Side-chain edits in a minibinder against a DUF1573 domain-containing protein

The site on this target, a DUF1573 domain-containing protein from a Saprospiraceae bacterium, consists mostly of β-strands on which nonpolar side chains lie among charged and amide groups. A binder has to cover such a surface while compensating any polar group it takes out of water. The starting design is a helical minibinder of 80 residues.

Target sequence: MPRATVRFDSAFYDFGTVREGAMVKHTFHFQNTGDQPYVIQDVKTSCGCTVPIWPKDTIPPGASGEINVEFNTNGKMGLQLKVIRVIGNSDPPQAMLQMSGEVRPGRKRKNKGH

Starting binder sequence: SNAEERVLKLMSKSPEIAKALEELKKNPKEMKRKLRALIEKFFKFVENNPEVTEKEIEEFAEFIVELRKELKEKEKKQKQ

Predicted starting complex, target first:
């Protein structure tokens, strides 16, 4: 079966440093650079704290698309590496994307001694 | 741990990845650049090897986080 060819503008996003509680959002841009229609069959993430949104319809040859990803930093601390695997009818059949950065402790809200 | 053993075994299937890991452990100078290169080599391997599971990829990500912590602690002690 003929396979699509897909190119991501960048497969890597460095979100720098955020405080715990922040919602990290990023859009990965891609283009179908081949002559076959491209279909994303699934997007898998390394944890439930990372939620992807992707186009469900076919991406025609030459057309572009977006994968939106949100990473909820609640309960996370220190260095983070979140992997997103885009599975489709391409060759290779999956693209690997990542988000990385550091999550610092949230702001103090109250003294424990009250 | 068993998870670390599984990751190391998986990474050893690619001589390029195994070599990059050894060079990083041996000389952690430019650690951020070397870690990024290691991750990219692993991702390229996974893209061409669909039998690699989501669990194995998650274990790799955790291994990288722990490796970075270990190398930073080693660098800190050498400066003392």
């Amino acid at each position: 079966m003929p396979r699509a060819t897909v190119r991501f503008d960048s497969a890597f996003y460095d979100f720098g440093t955020v405080r715990e509680g922040a919602m990290v959002k990023h859009t990965f841009h891609f283009q179908n650079t081949g002559d076959q229609p491209y279909v994303i069959q699934d997007v898998k993430t390394s944890c439930g704290c990372t939620v992807p949104i992707w186009p469900k319809d076919t991406i025609p040859p030459g057309a572009s698309g977006e994968i939106n990803v949100e990473f909820n930093t609640n309960g996370k601390m220190g260095l983070q590496l979140k992997v997103i695997r885009v599975i489709g009818n391409s060759d290779p059949p999956q693209a690997m994307l990542q988000m990385s950065g550091e999550v610092r402790p949230g702001r103090k809200r109250k003294n424990k001694g009250h | 741990s068993n998870a670390e053993e599984r990751v190391l075994k998986l990474m050893s299937k690619s001589p390029e990845i195994a070599k990059a890991l050894e060079e990083l452990k041996k000389n952690p100078k430019e650690m951020k650049r070397k870690l990024r290169a290691l991750i990219e080599k692993f991702f390229k391997f996974v893209e061409n090897n669909p039998e690699v599971t989501e669990k194995e990829i998650e274990e790799f990500a955790e291994f990288i986080v722990e490796l970075r912590k270990e190398l930073k602690e080693k660098e800190k002690k050498q400066k003392q």

All structures and binding effects described here, however reasonable they look, are computed and not measured. Each mutant is compared with the parent sequence, meaning the best design up to that point.

1. The mutant with F43L and A61V outperforms the starting design in silico by a wide margin. On binder helix 3, Leu43 lies against target Val83, Met96 and Gln98, as the phenylalanine does, and on helix 4, Val61 keeps the alanine's contact with target Leu81. Binder Glu47 loses target Pro92, and binder Ile57 loses target Arg85 and Met96. The edited positions gain no partners, so a better nonpolar fit may be responsible, though neither edit can be credited alone. Both are carried forward into the parent sequence.

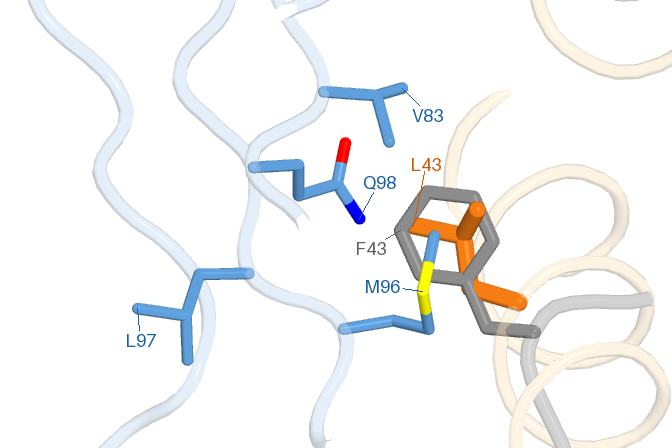
F43L beside target Val83, Met96, Leu97 and Gln98, with the old side chain gray, the new one orange and target residues blue. Throughout, dashed lines are the polar contacts of just the one model drawn; the text follows the consensus of the predictions, so the two can differ.

2. E47W with E58S gives a far poorer predicted binder. In the parent sequence, Glu47 on helix 3 rests on target Ala95 and Met96 and hydrogen-bonds to the Met96 backbone, whereas binder Glu58 only grazes target Ser46. The mutant cannot be placed reliably on the target. Loss of the hydrogen bond is a plausible cause, since tryptophan cannot replace a carboxylate as an acceptor.

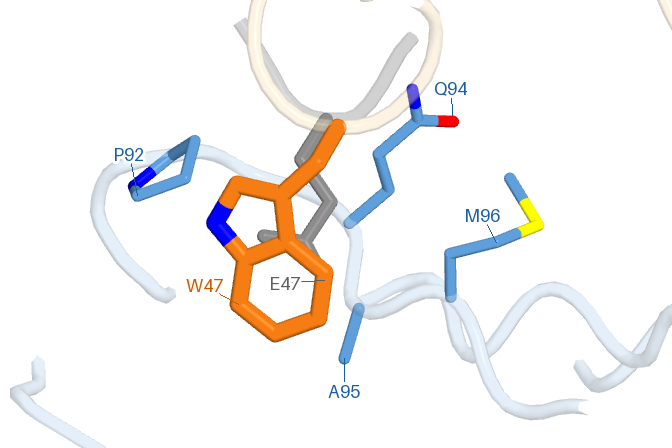
E47W with target Pro92, Gln94, Ala95 and Met96.

3. With N49Y and E54T, the design underperforms heavily in silico. Binder loop position 49 hardly meets target Gln94 in either form. On helix 4, Glu54 contacts target Lys44 and forms a salt bridge with target Arg85; Thr54 instead hydrogen-bonds to that arginine and lies against it and target Thr45, Ser46 and Val83. Despite some gains elsewhere, binder Lys32, Ile64 and Arg68 lose contacts with target Asp14, Leu81 and Leu79, respectively, which suggests an unfavorable shift of the binder.

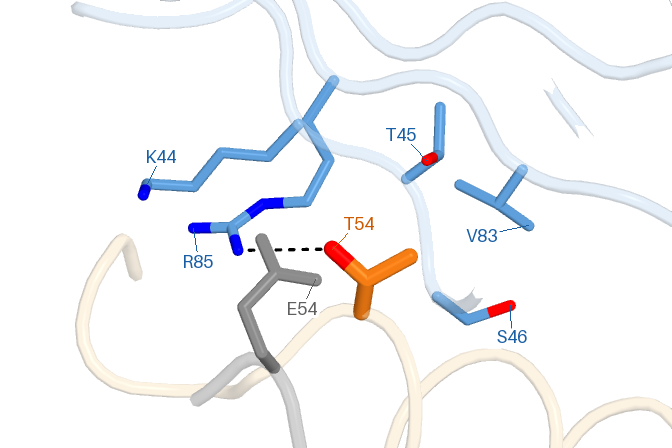
E54T with target Lys44, Thr45, Ser46, Val83 and Arg85.

4. I39Y and V65F together make a much poorer predicted binder. Tyr39 on binder helix 3 keeps the isoleucine's contact with target Leu81 and adds a hydrogen bond to target Gln98. Binder Phe65 reaches target Leu79 and Gln80, where valine only brushes Leu79. However, binder Lys32, Leu43 and Glu47 lose target Asp14, Met96 and Ala95, respectively, so the rings may displace established contacts.

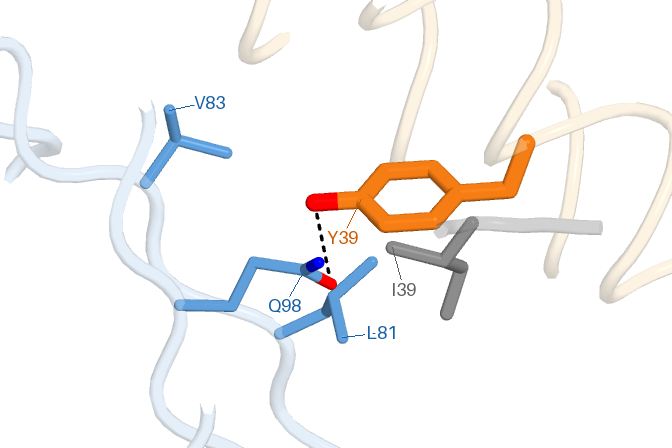
I39Y with target Leu81, Val83 and Gln98.

5. The I39V and P50R mutant performs about as well as the parent sequence in silico and is not retained. Binder Val39, one carbon smaller than isoleucine, still meets target Leu81. In the binder loop, Arg50 stays at the fringe of target Pro93 and Gln94, much like the proline. The largely unchanged contacts fit the outcome.

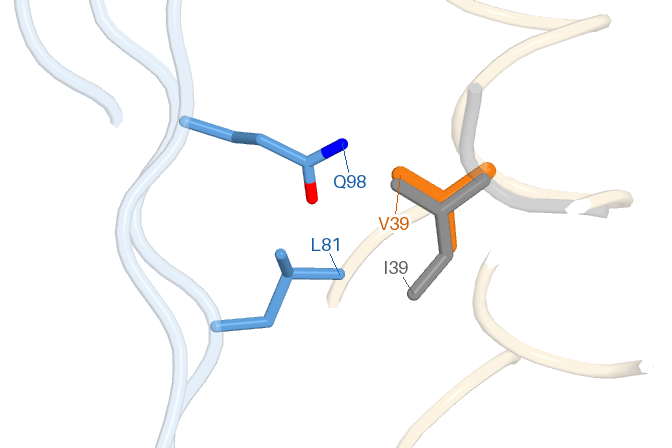
I39V with target Leu81 and Gln98.

6. Combining R36K with P50Y yields a far poorer predicted binder. Arg36 on binder helix 3 lies against target Phe12 and pairs with target Asp14, but the shorter lysine holds neither, and binder Lys32 also loses its salt bridge to Asp14. Binder Tyr50 settles on target Pro93. Positive charge alone appears insufficient to hold position 36 in place, although the tyrosine may share the blame.

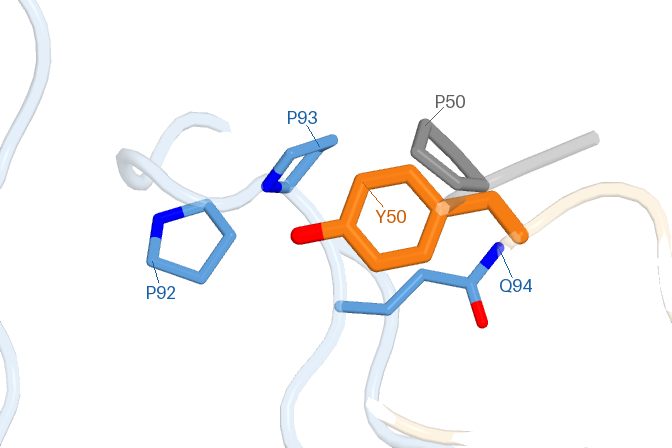
P50Y with target Pro92, Pro93 and Gln94.

7. R36Q plus V61P leaves predicted binding essentially unchanged, and the parent sequence stands. Binder Gln36 keeps target Phe12 and trades the salt bridge with target Asp14 for a hydrogen bond to target Gln98. Binder Pro61 still touches target Leu81, now joined by binder Phe60, while binder Ile57 moves from target Val83 to Arg85. Proline usually strains a helix, so a cost there could mask a benefit at position 36.

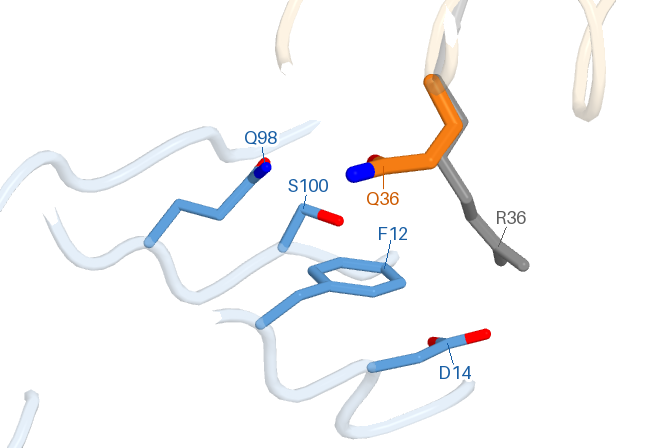
R36Q with target Phe12, Asp14, Gln98 and Ser100.

8. The mutant carrying I39L and V46T strongly underperforms in silico. Binder Leu39 retains target Leu81 and also reaches Gln98. On helix 3, Thr46 preserves the backbone hydrogen bond to target Gln94 but loses the valine's packing against target Met96. Replacing a methyl with a hydroxyl probably suits the nonpolar methionine poorly, though this edit is not tested alone.

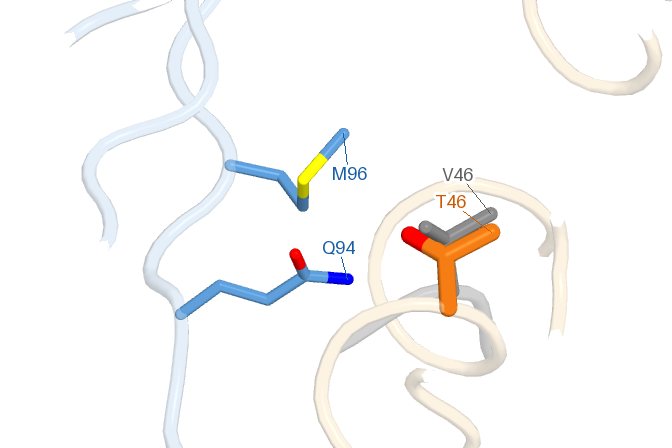
V46T with target Gln94 and Met96.

9. E47Y and P50K produce a much poorer predicted binder, for which no dependable bound arrangement emerges. The binder gives up Glu47, its link to the backbone of target Met96, and Pro50, which is only marginally in contact. Because a positive side chain at position 50 is tolerated in mutant 5, the tyrosine is the likelier cause.

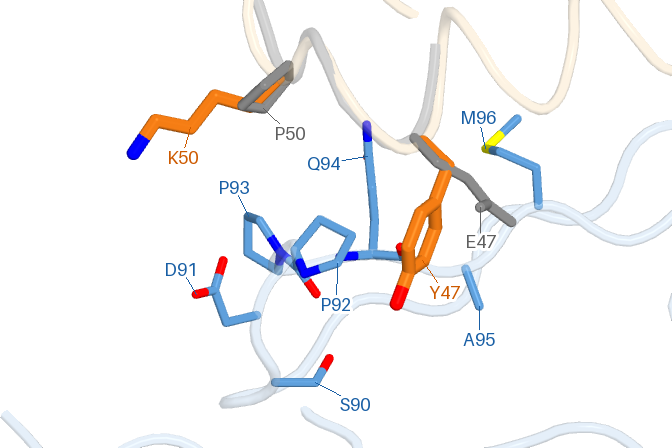
E47Y and P50K laid onto the pose of the parent sequence, with target Ser90 through Met96.

10. With V52A and E54F, the mutant falls far behind the parent sequence in silico. Binder loop residue 52 loses its backbone hydrogen bond to target Arg85 and scarcely touches it. Binder Phe54 spreads over target Thr45, Ser46 and Arg85, giving up the Lys44 contact and the salt bridge. The target arginine thus loses polar partners, for which a ring is probably a poor substitute.

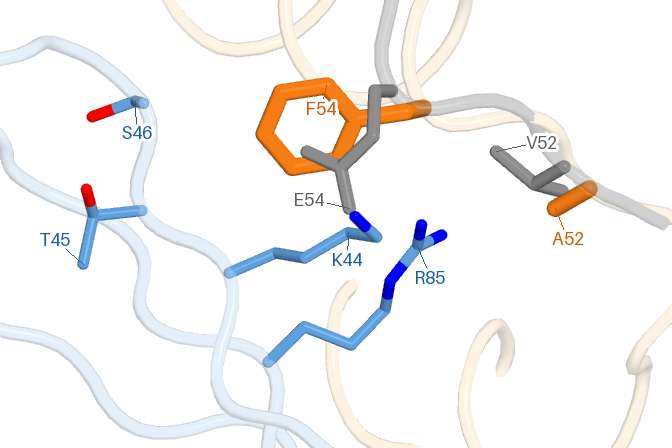
E54F and V52A with target Lys44, Thr45, Ser46 and Arg85.

11. The K32F and E47D mutant is a far poorer predicted binder, and its position on the target is uncertain. Phenylalanine cannot form the salt bridge that binder Lys32, on helix 3, makes with target Asp14. Binder Asp47 keeps the glutamate's charge but is one methylene shorter, and may not reach the backbone of target Met96. Either loss could contribute.

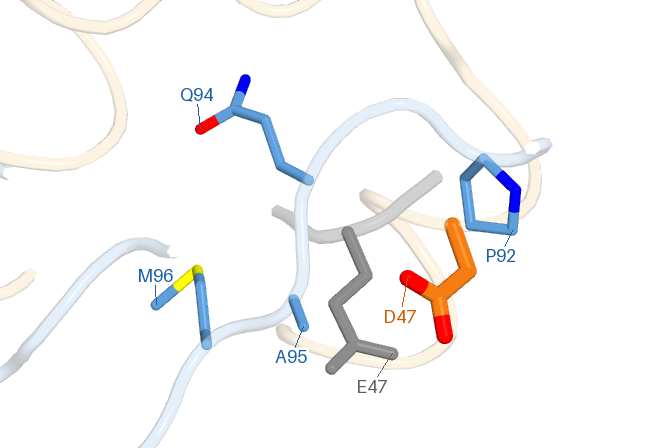
E47D with target Pro92, Gln94, Ala95 and Met96.

12. L43Q paired with R68H underperforms by a large margin in silico. Binder Gln43 stays on target Met96 and hydrogen-bonds to its backbone, but loses the leucine's contacts with target Val83 and Gln98. His68 on binder helix 4 retains target Leu79 without the arginine's salt bridge to target Glu102. The new hydrogen bond apparently cannot repay the lost packing and charge pairing.

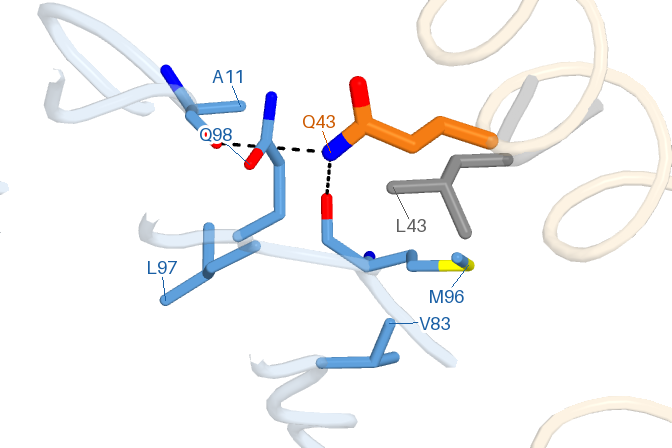
L43Q with target Ala11, Val83, Met96, Leu97 and Gln98.

13. E54W and R68L give a poorer predicted binder. Binder Trp54 covers target Lys44, Thr45, Ser46, Val83 and Arg85, and binder Leu68 remains against target Leu79. The salt bridges to target Arg85 and Glu102 both disappear, suggesting that broader coverage does not replace polar partners for these charged residues.

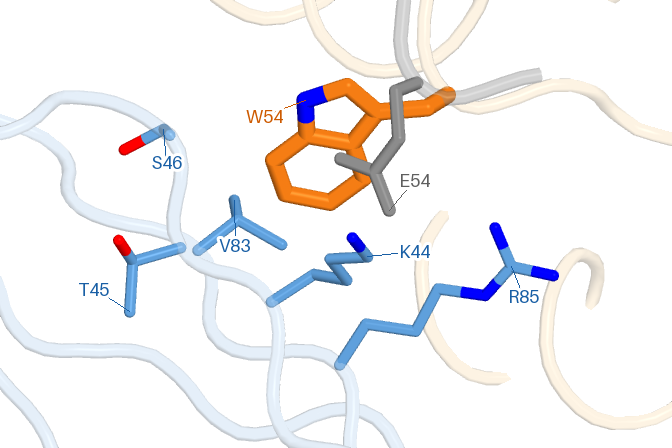
E54W with target Lys44, Thr45, Ser46, Val83 and Arg85.

14. The E47D and E58R mutant greatly underperforms in silico and yields no trustworthy model of the complex. Binder Glu58 has only a glancing contact with target Ser46 to lose, whereas binder Glu47 bonds to the target backbone. Mutants 2, 9 and 11 also replace Glu47 and behave alike, which points to a need for glutamate's reach as well as its carboxylate.

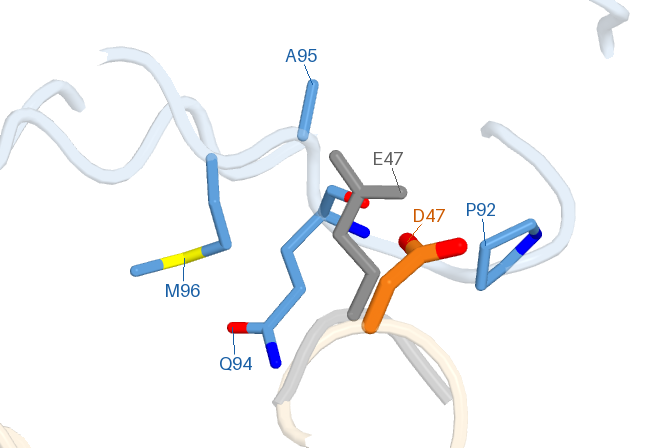
E47D laid onto the pose of the parent sequence, with target Pro92, Gln94, Ala95 and Met96.

15. With K32S and R36E, the design is a poorer predicted binder. Binder Ser32 makes no lasting contact, and binder Glu36 only skims target Phe12. Both salt bridges to target Asp14 are gone, and the new carboxylate may be repelled by that aspartate.

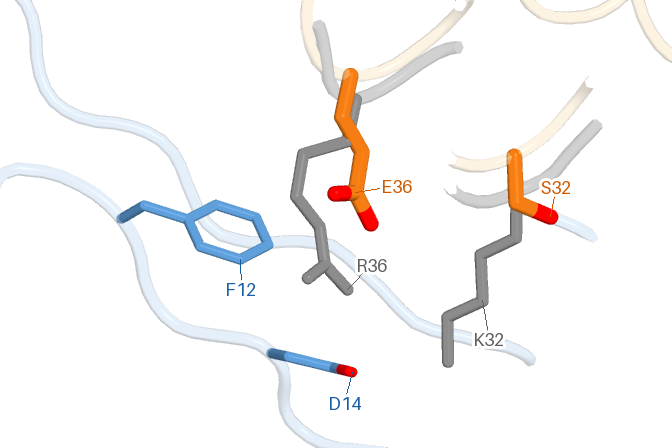
R36E and K32S with target Phe12 and Asp14.

16. R36Q combined with E54Q outperforms the parent sequence in silico. Binder Gln36 again keeps target Phe12 and exchanges the Asp14 salt bridge for a hydrogen bond to target Gln98. Binder Gln54 lies against target Lys44 and Arg85, replacing its salt bridge with hydrogen bonds to Arg85 and the backbone of target Thr45. Binder Ile57 gains target Arg85, and binder Val61 gains target Val83. Amides both donate and accept hydrogen bonds, which may suit these mixed surroundings, but neither edit is isolated. Both enter the parent sequence.

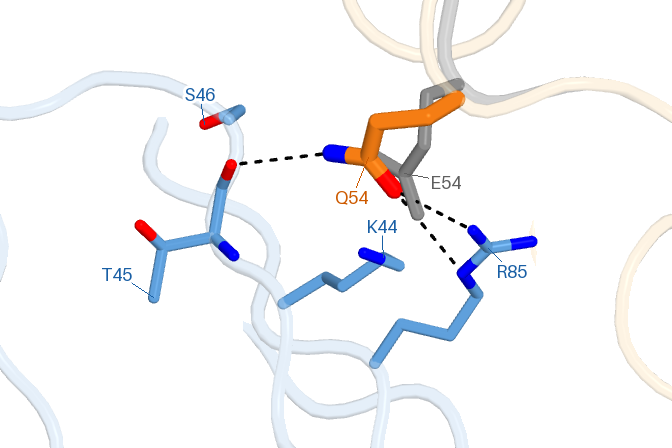
E54Q with target Lys44, Thr45, Ser46 and Arg85.

17. N48R and K74R make no appreciable difference in silico and are not kept. On binder helix 3, Arg48 loses the asparagine's faint contact with target Pro92, and position 74 on helix 4 has no stable contact in either form. Both seem to lie outside the working interface.

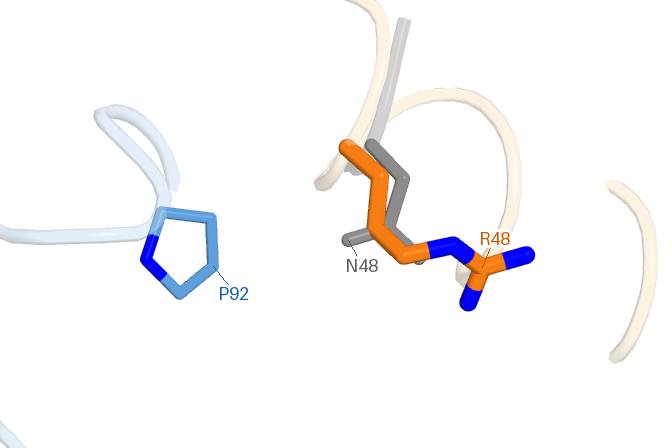
N48R with target Pro92.

18. Q36V with P50L results in a far poorer predicted binder. Binder Val36 still meets target Phe12 but cannot make the glutamine's hydrogen bond to target Gln98. Binder Leu50 keeps the proline's contact with target Pro93 and adds Gln94. The lost bond, valine's weaker helix preference or a loop loosened by removing proline could each contribute.

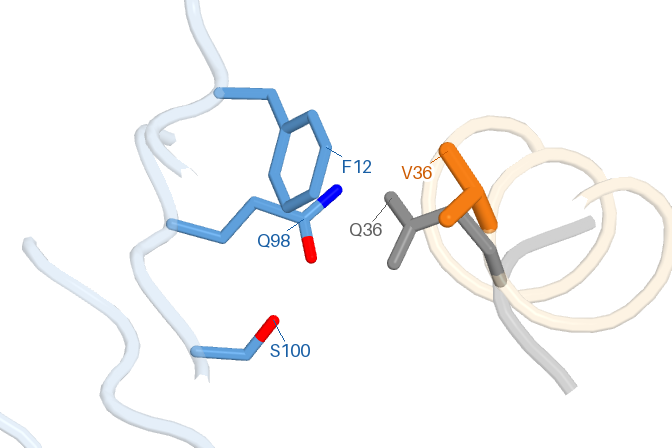
Q36V with target Phe12, Gln98 and Ser100.

The best design overall is mutant 16, which carries R36Q, F43L, E54Q and A61V. It is a far better predicted binder than the starting design, and its interface is modelled with confidence.

Final binder sequence: SNAEERVLKLMSKSPEIAKALEELKKNPKEMKRKLQALIEKFLKFVENNPEVTQKEIEEFVEFIVELRKELKEKEKKQKQ

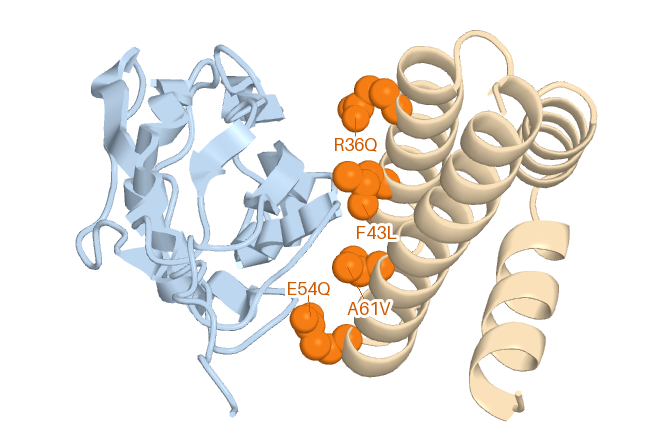
The final complex, with the target pale blue, the binder pale orange and side chains that differ from the start as orange spheres.

The predictions favor a center of moderately sized aliphatic side chains, with binder Ile39, Leu43, Val46, Ile57, Val61 and Ile64 covering target Leu81, Val83 and Met96. Around it they favor long polar side chains, most consistently binder Glu47, which reaches the backbone of target Met96. Binder Gln36 serves target Phe12 and Gln98, binder Gln54 serves target Thr45 and Arg85, and binder Lys32 and Arg68 pair with target Asp14 and Glu102. Because edits come in pairs, individual preferences remain inferences. Within that limit, the predictions argue against replacing binder Glu47, even with aspartate, and against polar residues at binder positions 43 and 46, aromatic rings at 39, 54 and 65, and side chains at 32, 36 or 68 that give up a polar bond without forming another.